Nanobody design against a mannose-1-phosphate guanyltransferase C-terminal domain-containing protein

The target, from Pentapetalae and possibly one domain of a longer protein: MVLPGFWMDIVDESAKIGEGCLIGPHVAIGSGCIVESGVRLSRCTLMRGVHVKKHACISTSIIGWHSTVGQWARVENMTILGKDVHVRDEIYSNGGVVLPHKEIKSNILNSEIVM

The starting nanobody: QVQLVESGGGLVQAGDSLRLSCAASGRTDGIARMAWFRQAPGKEREFVAAIWWITGDTYYADSVRGRFTISKDNAKNTVNLRMNSLKSEDTAIYYCAAIEISSGYLDDDGDLSVYWGQGTQVTVSS

Predicted starting complex, target first:
Amino acid sequence: MVLPGFWMDIVDESAKIGEGCLIGPHVAIGSGCIVESGVRLSRCTLMRGVHVKKHACISTSIIGWHSTVGQWARVENMTILGKDVHVRDEIYSNGGVVLPHKEIKSNILNSEIVM
Amino acid sequence: QVQLVESGGGLVQAGDSLRLSCAASGRTDGIARMAWFRQAPGKEREFVAAIWWITGDTYYADSVRGRFTISKDNAKNTVNLRMNSLKSEDTAIYYCAAIEISSGYLDDDGDLSVYWGQGTQVTVSS
Repeated sequence: MVLPGFWMDIVDESAKIGEGCLIGPHVAIGSGCIVESGVRLSRCTLMRGVHVKKHACISTSIIGWHSTVGQWARVENMTILGKDVHVRDEIYSNGGVVLPHKEIKSNILNSEIVM
Repeated sequence: QVQLVESGGGLVQAGDSLRLSCAASGRTDGIARMAWFRQAPGKEREFVAAIWWITGDTYYADSVRGRFTISKDNAKNTVNLRMNSLKSEDTAIYYCAAIEISSGYLDDDGDLSVYWGQGTQVTVSS
């Protein structure tokens, strides 16, 4: 398996990137992604159809297909979100692993696996 | 499917060092992250350390930072946990976990799977 975004920056031309974003280094953004204004991305992969809301910060993480990251959320330290995962506004994930089709309503403070 | 086999557990005294290994076999080319968890009697399973398979970046629980070191051996598909300055509170069954992502291409839909080993006992006596 190849995980783009860890070796090079790749941004699909269909992705919509808002103003004031800080993107890089080592970021991959798949087709149809929406990255709202003020978002910070580093060392992360956004799979197809991901929606990152205003002012979220994502680092060293994989965001699975069609997932949503809420406003002001922080997703870091090897967090891996499965497909169709919805992280609410202002949530902090510290290394969480979240299986598909989940809504994350509370912080993940220790690299937990949410099934 | 991914199979994980832990080894290296045992009985040691406080202050000793111990090295755990986790060998991954089967369909291993989709592994994104390997980690160690532990479970003490009567407690919930807790995170210990993780390593990002592609880059080798590591992350540690606060309780073990500075004492434990996770590393990987790409040629053998193994991850190791070197545990220094062991304390009685480190006594637990240590589990290896692998996070597999079935597709590495951005635009292909994929699945995320979690695999666990059977665990290896570490006992630290004072």

The site spanned short strands and loops of the target, including hydrophobic Ile62, Trp65, Met78, Ile80, Val97 and Ile113 and charged Arg48 and Lys83. The nanobody met it with all three CDRs and part of its framework. Numbering runs sequentially along each chain, not by an antibody scheme. All structures and binding changes came from computational predictions, and none was measured. Each round altered the template, meaning the best design so far, and was compared with it.

Round 1 made the CDR3 change Ser103Ala, and predicted affinity fell. Serine had only grazed target Met1, Met47 and Trp65, whereas alanine settled against Trp65. Elsewhere, the binder lost a backbone hydrogen bond to target Met1 and packing with Leu3 and Pro4, which may have outweighed that gain. The starting design remained the template.

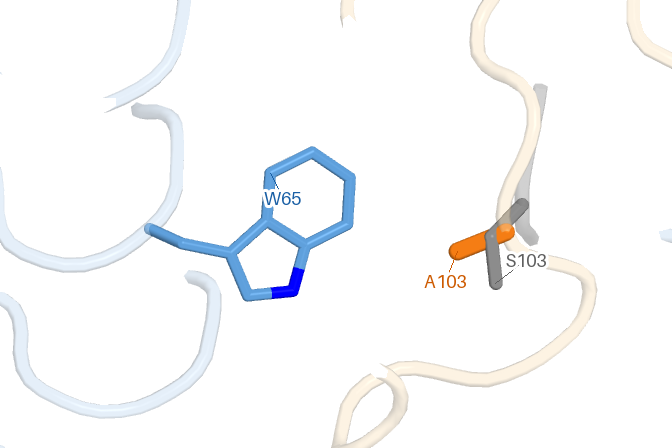
Ser103Ala beside target Trp65, with the old side chain in gray, the new one in orange and the target in blue. The close-ups each come from a single predicted structure, whose polar contacts are dashed; the text goes by what most predictions agree on, which may be fewer bonds.

Round 2 combined Tyr59Leu in CDR2 with Val114Ile in CDR3, and the design was predicted to bind better. Leucine kept tyrosine's packing on target Asn77 and Met78 but gave up its contact and hydrogen bond with Asn94. Isoleucine, one carbon larger than valine, still met target Ile113 and also reached Leu99. Fuller hydrophobic contact there may have helped, though the two changes were not separated. Both entered the template.

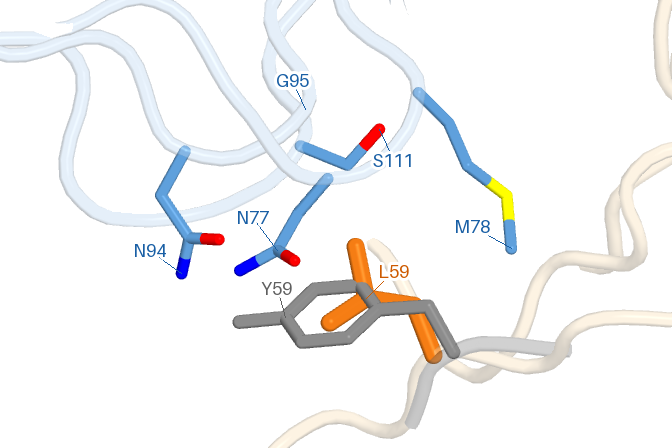
Tyr59Leu with target Asn77, Met78 and Asn94.

Round 3 tried Leu59Phe and Ile114Phe, and predicted affinity dropped sharply. Phe59 left target Asn77 and Met78 for Ser111, while binder Arg33 lost its hydrogen bond to that serine. Phe114 kept target Ile113 but traded Leu99 for Val97. The rigid rings may have fitted less well than the branched chains, but either could have been responsible. Neither was kept.

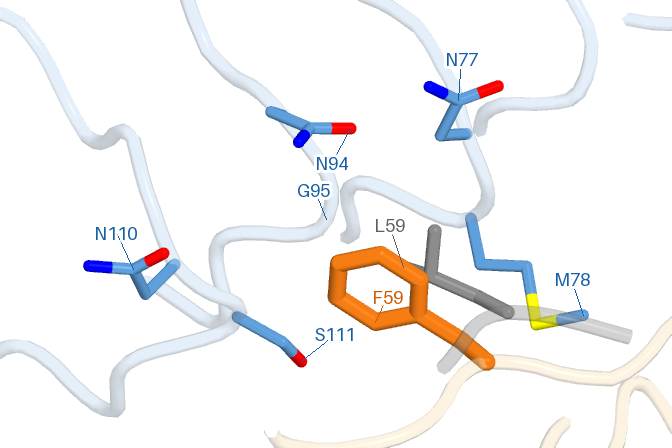
Leu59Phe with target Asn77, Met78 and Ser111.

In round 4, Arg33Lys in CDR1 was predicted to boost binding. Like arginine, lysine donated hydrogen bonds to the backbone of target Met78 and Gly95 and lay against Ile80. It lost the bond to target Ser111 but added packing on Met78. Its slimmer tip probably suited a spot where backbone carbonyls sit beside hydrophobic side chains. Lys33 joined the template.

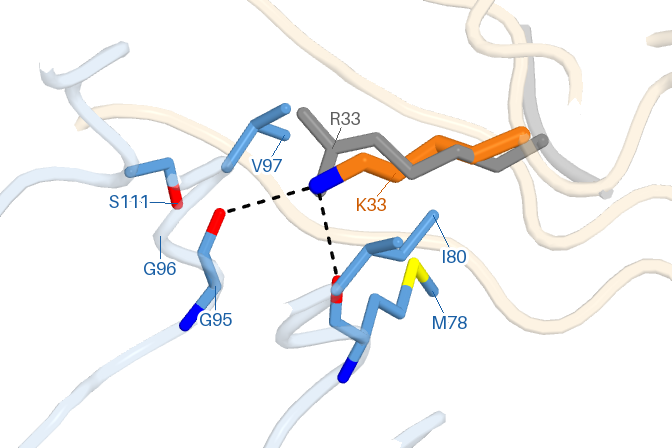
Arg33Lys among target Met78, Ile80, Gly95 and Ser111.

Round 5 brought Ala50Gly in CDR2 together with Asp109Asn, Leu112Ile and Ile114Phe in CDR3. The result was predicted to bind far worse. Position 50 only brushed target Met78 either way, but neutral Asn109 forfeited the salt bridge to target Lys83. Ile112 held target Ile80 and Gly82 while losing Val97, and Phe114 again lost Leu99. The missing charge pair and poorer packing were both plausible causes, and the template stood.

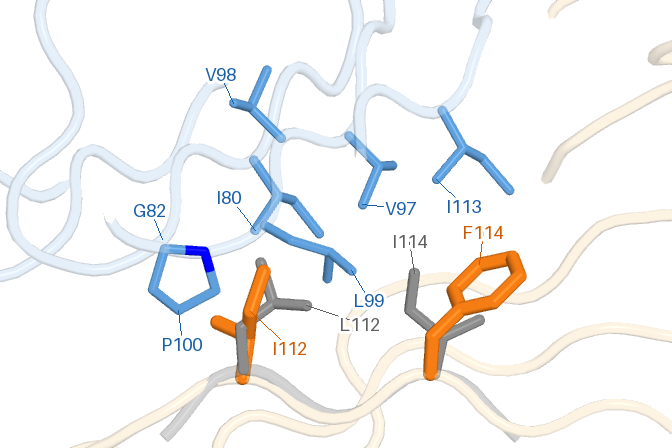
Leu112Ile and Ile114Phe near target Ile80, Gly82, Val97, Leu99 and Ile113.

Round 6 paired Lys33Ile with Thr58Leu in CDR2, which was predicted to diminish binding greatly. Isoleucine still touched target Ile80, but its side chain could not hydrogen bond to the Met78 and Gly95 backbone, and it lost the Met78 packing too. Position 58 stayed at the fringe of target Met78, so position 33 seemed the likelier cause. Both changes were dropped.

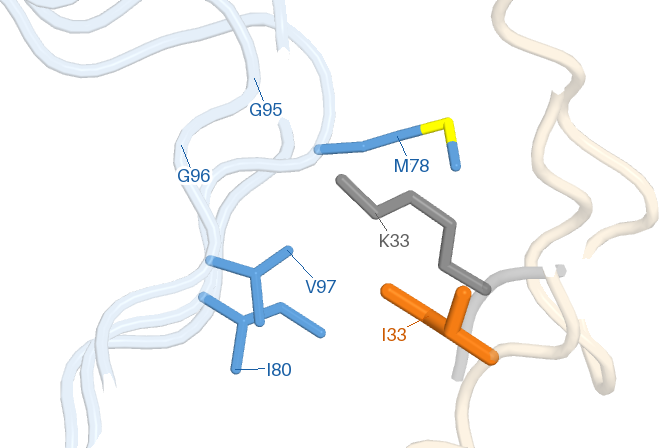
Lys33Ile with target Met78, Ile80 and Gly95.

With Leu59Phe and the CDR3 change Asp107Phe in round 7, predicted affinity fell. Phe59 lay against target Met78, Asn94 and Ser111 but left Asn77. Position 107 lost its backbone hydrogen bond to target Arg48, and the new ring found little to rest on, probably burying too little surface to help. Binder Tyr105 gained contacts, but the template stayed as it was.

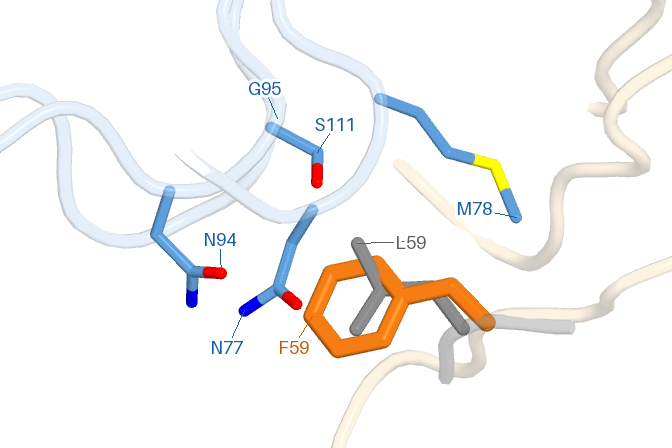
Leu59Phe with target Asn77, Met78, Asn94 and Ser111.

Round 8 tested Lys33Ile with Leu59His, and the design was predicted to bind much worse. Histidine preserved the packing on target Asn77 and Met78 and added a hydrogen bond to Asn77. Ile33 again lacked the bonds to the target backbone, and binder Leu112 and Ile114 again slipped off target Val97. The repeated pattern pointed toward position 33, although Lys33Ile was never tried alone. Neither change was carried forward.

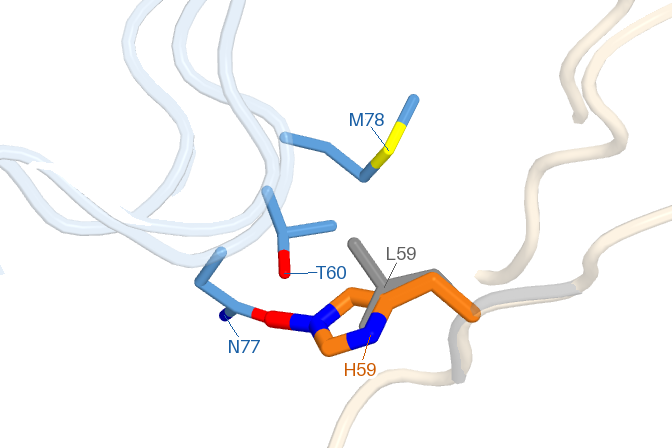
Leu59His near target Thr60, Asn77 and Met78, with the old binder overlaid on the new pose.

Round 9 made Thr55Ser and Thr58Asp in CDR2 and Ser103Ala and Asp107Ala in CDR3. Predicted affinity rose. Ser55 met target Phe6, where threonine had no stable contact in the template, and Asp58 stayed peripheral. Ala103 rested on target Trp65, and the backbone hydrogen bond at position 107 moved from target Arg48 to Trp65. Binder Tyr105 also gained target Ile10 and Ala28. Small side chains may have let CDR3 seat better, but no single change could be credited, and Ser103Ala alone had been unfavorable in round 1. All four entered the template.

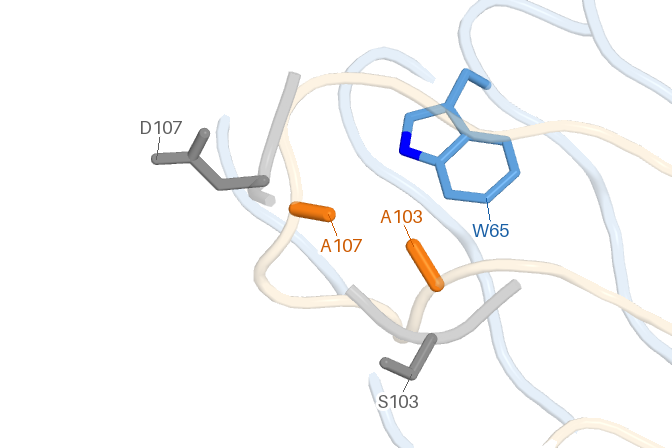
Asp107Ala and Ser103Ala around target Trp65.

Leu59Lys, in round 10, left predicted affinity about the same. Lysine kept the packing on target Met78 and hydrogen bonded to Asn94, Ser111 and the backbone of Asn77. The new bonds may only have repaid the cost of pulling a charged group out of water. The template kept leucine.

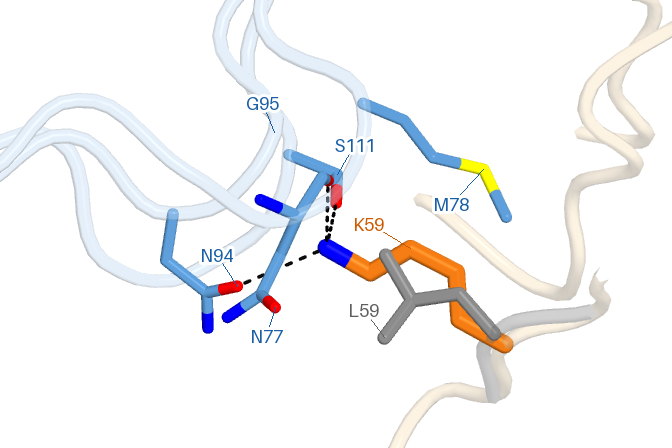
Leu59Lys with target Asn77, Met78, Asn94 and Ser111.

Round 11 combined Trp52Phe and Ile54Ser in CDR2 with Ile99Leu and Tyr105Ser in CDR3, and predicted affinity fell steeply. The smaller ring at 52 lost target Ser61, Ser54 lost Leu3 and Phe6, and Leu99 lost Ile80. Ser105 gave up packing on target Ile10 and Ala28 and made a backbone hydrogen bond to Trp65. Thinner packing across the site was a likely cause, though the blame could not be divided. None was retained.

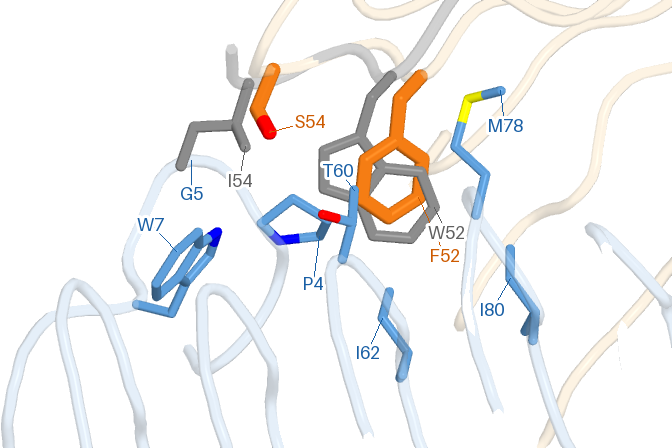
Trp52Phe and Ile54Ser near target Pro4, Thr60, Ile62, Met78 and Ile80.

In round 12, Leu112Lys alone was predicted to diminish binding severely. Leucine had nestled against target Gly82 and Val97, whereas lysine found no lasting partner. The pose shifted, and binder Ile101 and Ala103 came off target Trp65. This nonpolar spot apparently had nothing to offer a charge, and Leu112 stayed.

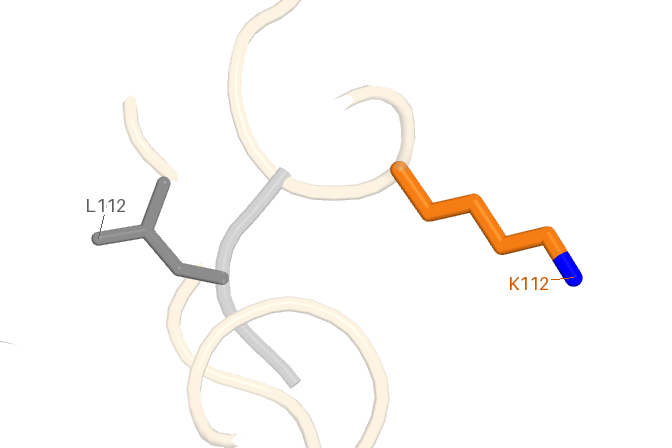
Leu112Lys, with the old binder overlaid on the new pose and no target residue near enough to draw.

Round 13 introduced Gly104Phe in CDR3, and the design was predicted to bind worse. Glycine had lightly touched target Met47 and Trp65. The ring reached target Met1 instead, while binder Ile101 lost target Ile80 and binder Tyr105 lost Ile10 and Ala28. Added bulk or reduced backbone freedom may have unsettled the loop, and the template kept glycine.

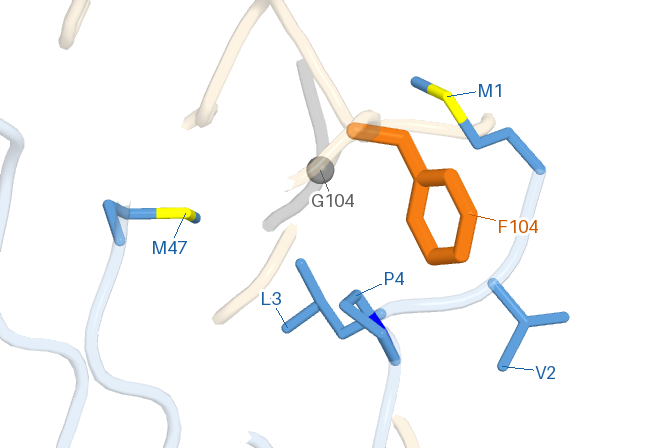
Gly104Phe near target Met1, Leu3, Pro4 and Met47.

Round 14 joined Ile54Ser to the CDR3 change Glu100Asp, and predicted affinity declined. Serine gave up isoleucine's hold on target Leu3 and Phe6, and binder Leu59 lost target Asn77. Neither acid at 100 made a steady contact, so the contacts could not explain any effect of that change. The pair was set aside.

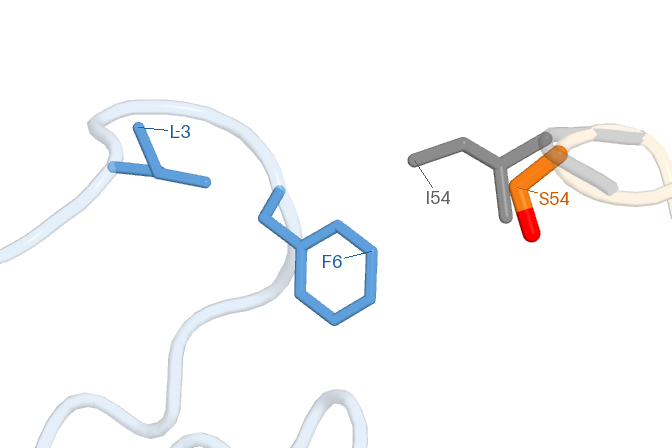
Ile54Ser beside target Leu3 and Phe6, in the design that also carried Glu100Asp.

Round 15 tried Ile54Ser by itself, with essentially no change in predicted binding. The packing on target Leu3 and Phe6 vanished again, so it apparently contributed little. The loss in round 14 therefore seemed to come from Glu100Asp or from the combination. The template kept Ile54.

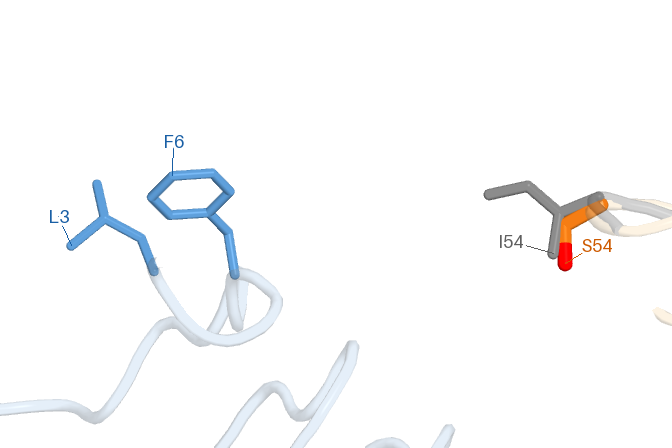
Ile54Ser alone, beside target Leu3 and Phe6.

In round 16, the CDR3 changes Asp109Ser and Gly110Met were predicted to diminish binding. Serine removed the salt bridge to target Lys83. Methionine spread over target Met47, Gly64, Trp65, Gly82 and Lys83, where glycine had made little contact, but binder Ile101 and Ala103 lost target Trp65. The new packing may have displaced existing contacts, with the lost charge pair adding to the cost. Neither change was adopted.

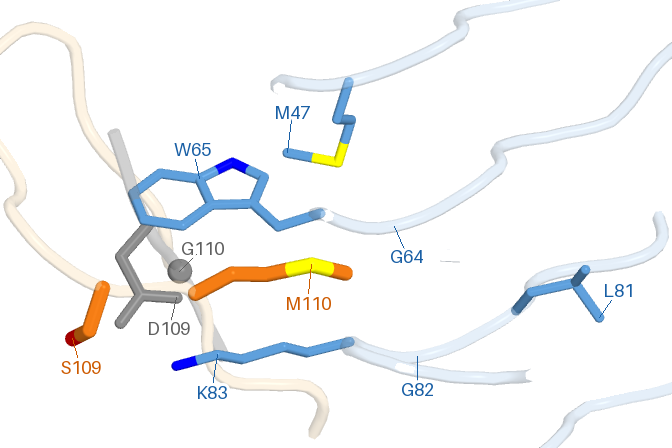
Gly110Met and Asp109Ser near target Met47, Trp65, Gly82 and Lys83.

Round 17 made Lys33Arg, Trp52Phe, Ile54Ser and Ala107Asp, and the design was predicted to bind far worse. Arginine kept lysine's contacts and added a hydrogen bond to target Ser111, while Asp107 kept the backbone bond to Trp65. Phe52 again lost target Ser61, and Ser54 lost its packing. Since Ile54Ser alone had been neutral, suspicion fell on the smaller ring and the two reversions, though the contacts explained little of so large a drop. The template was unchanged.

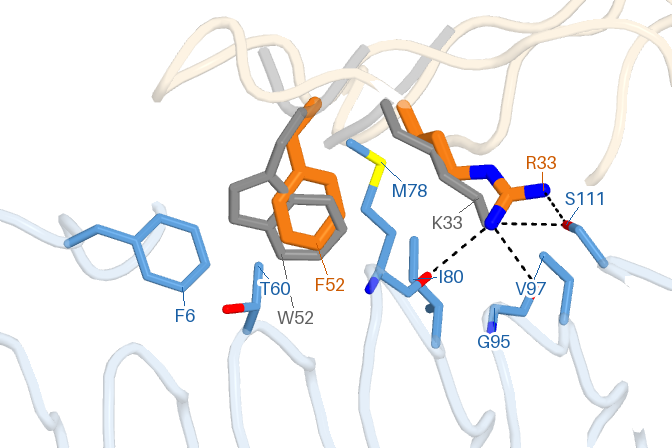
Trp52Phe and Lys33Arg with target Thr60, Met78, Ile80, Gly95 and Ser111.

Round 18 made Leu112Asp, and predicted affinity plunged. Aspartate lost leucine's contacts with target Gly82 and Val97 and formed no stable replacement. The pose moved, pulling binder Ile101 away from target Trp65 and Ile80. With both charges faring badly, the position appeared to need a nonpolar side chain, and leucine remained.

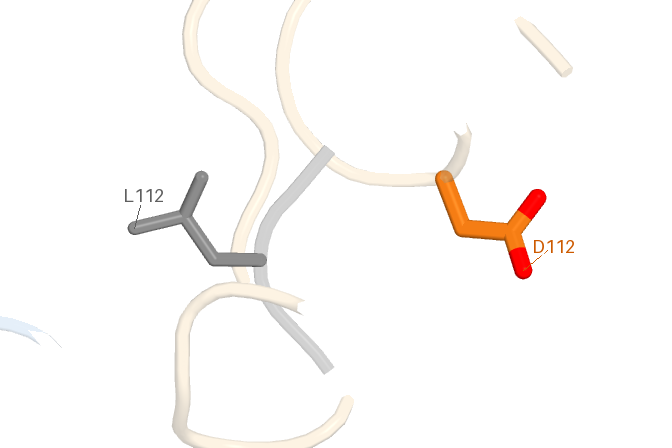
Leu112Asp, with the old binder overlaid on the new pose and no target residue within drawing range.

The best design overall was the template from round 9, carrying Arg33Lys, Thr55Ser, Thr58Asp, Tyr59Leu, Ser103Ala, Asp107Ala and Val114Ile. It was predicted to bind far better than the start, with a confidently modelled interface.

Its sequence: QVQLVESGGGLVQAGDSLRLSCAASGRTDGIAKMAWFRQAPGKEREFVAAIWWISGDDLYADSVRGRFTISKDNAKNTVNLRMNSLKSEDTAIYYCAAIEISAGYLADDGDLSIYWGQGTQVTVSS

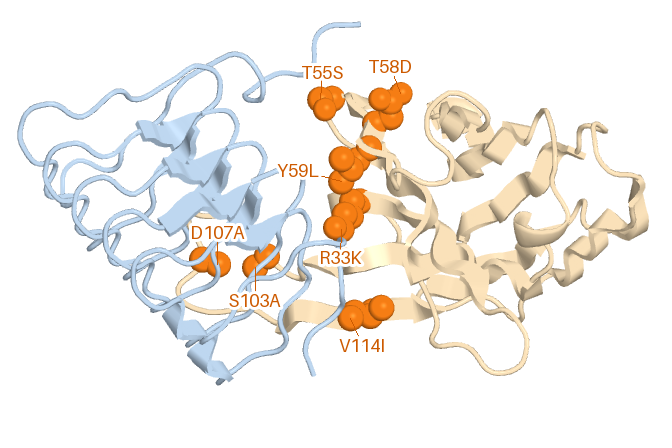
The final complex, with the target in pale blue, the binder in pale orange and the side chains that differ from the start as orange spheres.

For this target, the predictions favored a hydrophobic interface with a few well-placed polar groups. The clearest preferences, each tested by single changes, were binder Lys33 reaching the backbone of target Met78 and Gly95, Leu112 against target Gly82 and Val97, and glycine over phenylalanine at 104. Combined changes gave weaker support for the large Trp52 ring over target Thr60 to Ile62, Met78 and Ile80, for Ile114 near target Val97 and Ile113, and for the acidic Asp109 facing target Lys83. Alanines at binder 103 and 107 suited target Trp65 as part of one set of changes. Binder Ile99, Ile101, Tyr105, Asp108 and framework Phe37, Phe47 and Trp116 also lined the interface but were never varied alone. Position 59 accepted leucine or lysine, and 54 tolerated serine.

The predictions argued most directly against a charge at binder 112 and bulk at 104. Every design with isoleucine at 33, phenylalanine at 52, 59 or 114, or no acid at 109 was also predicted to bind worse. Extra hydrogen bonds or packing did not reliably raise predicted affinity, particularly when established contacts were lost along the way.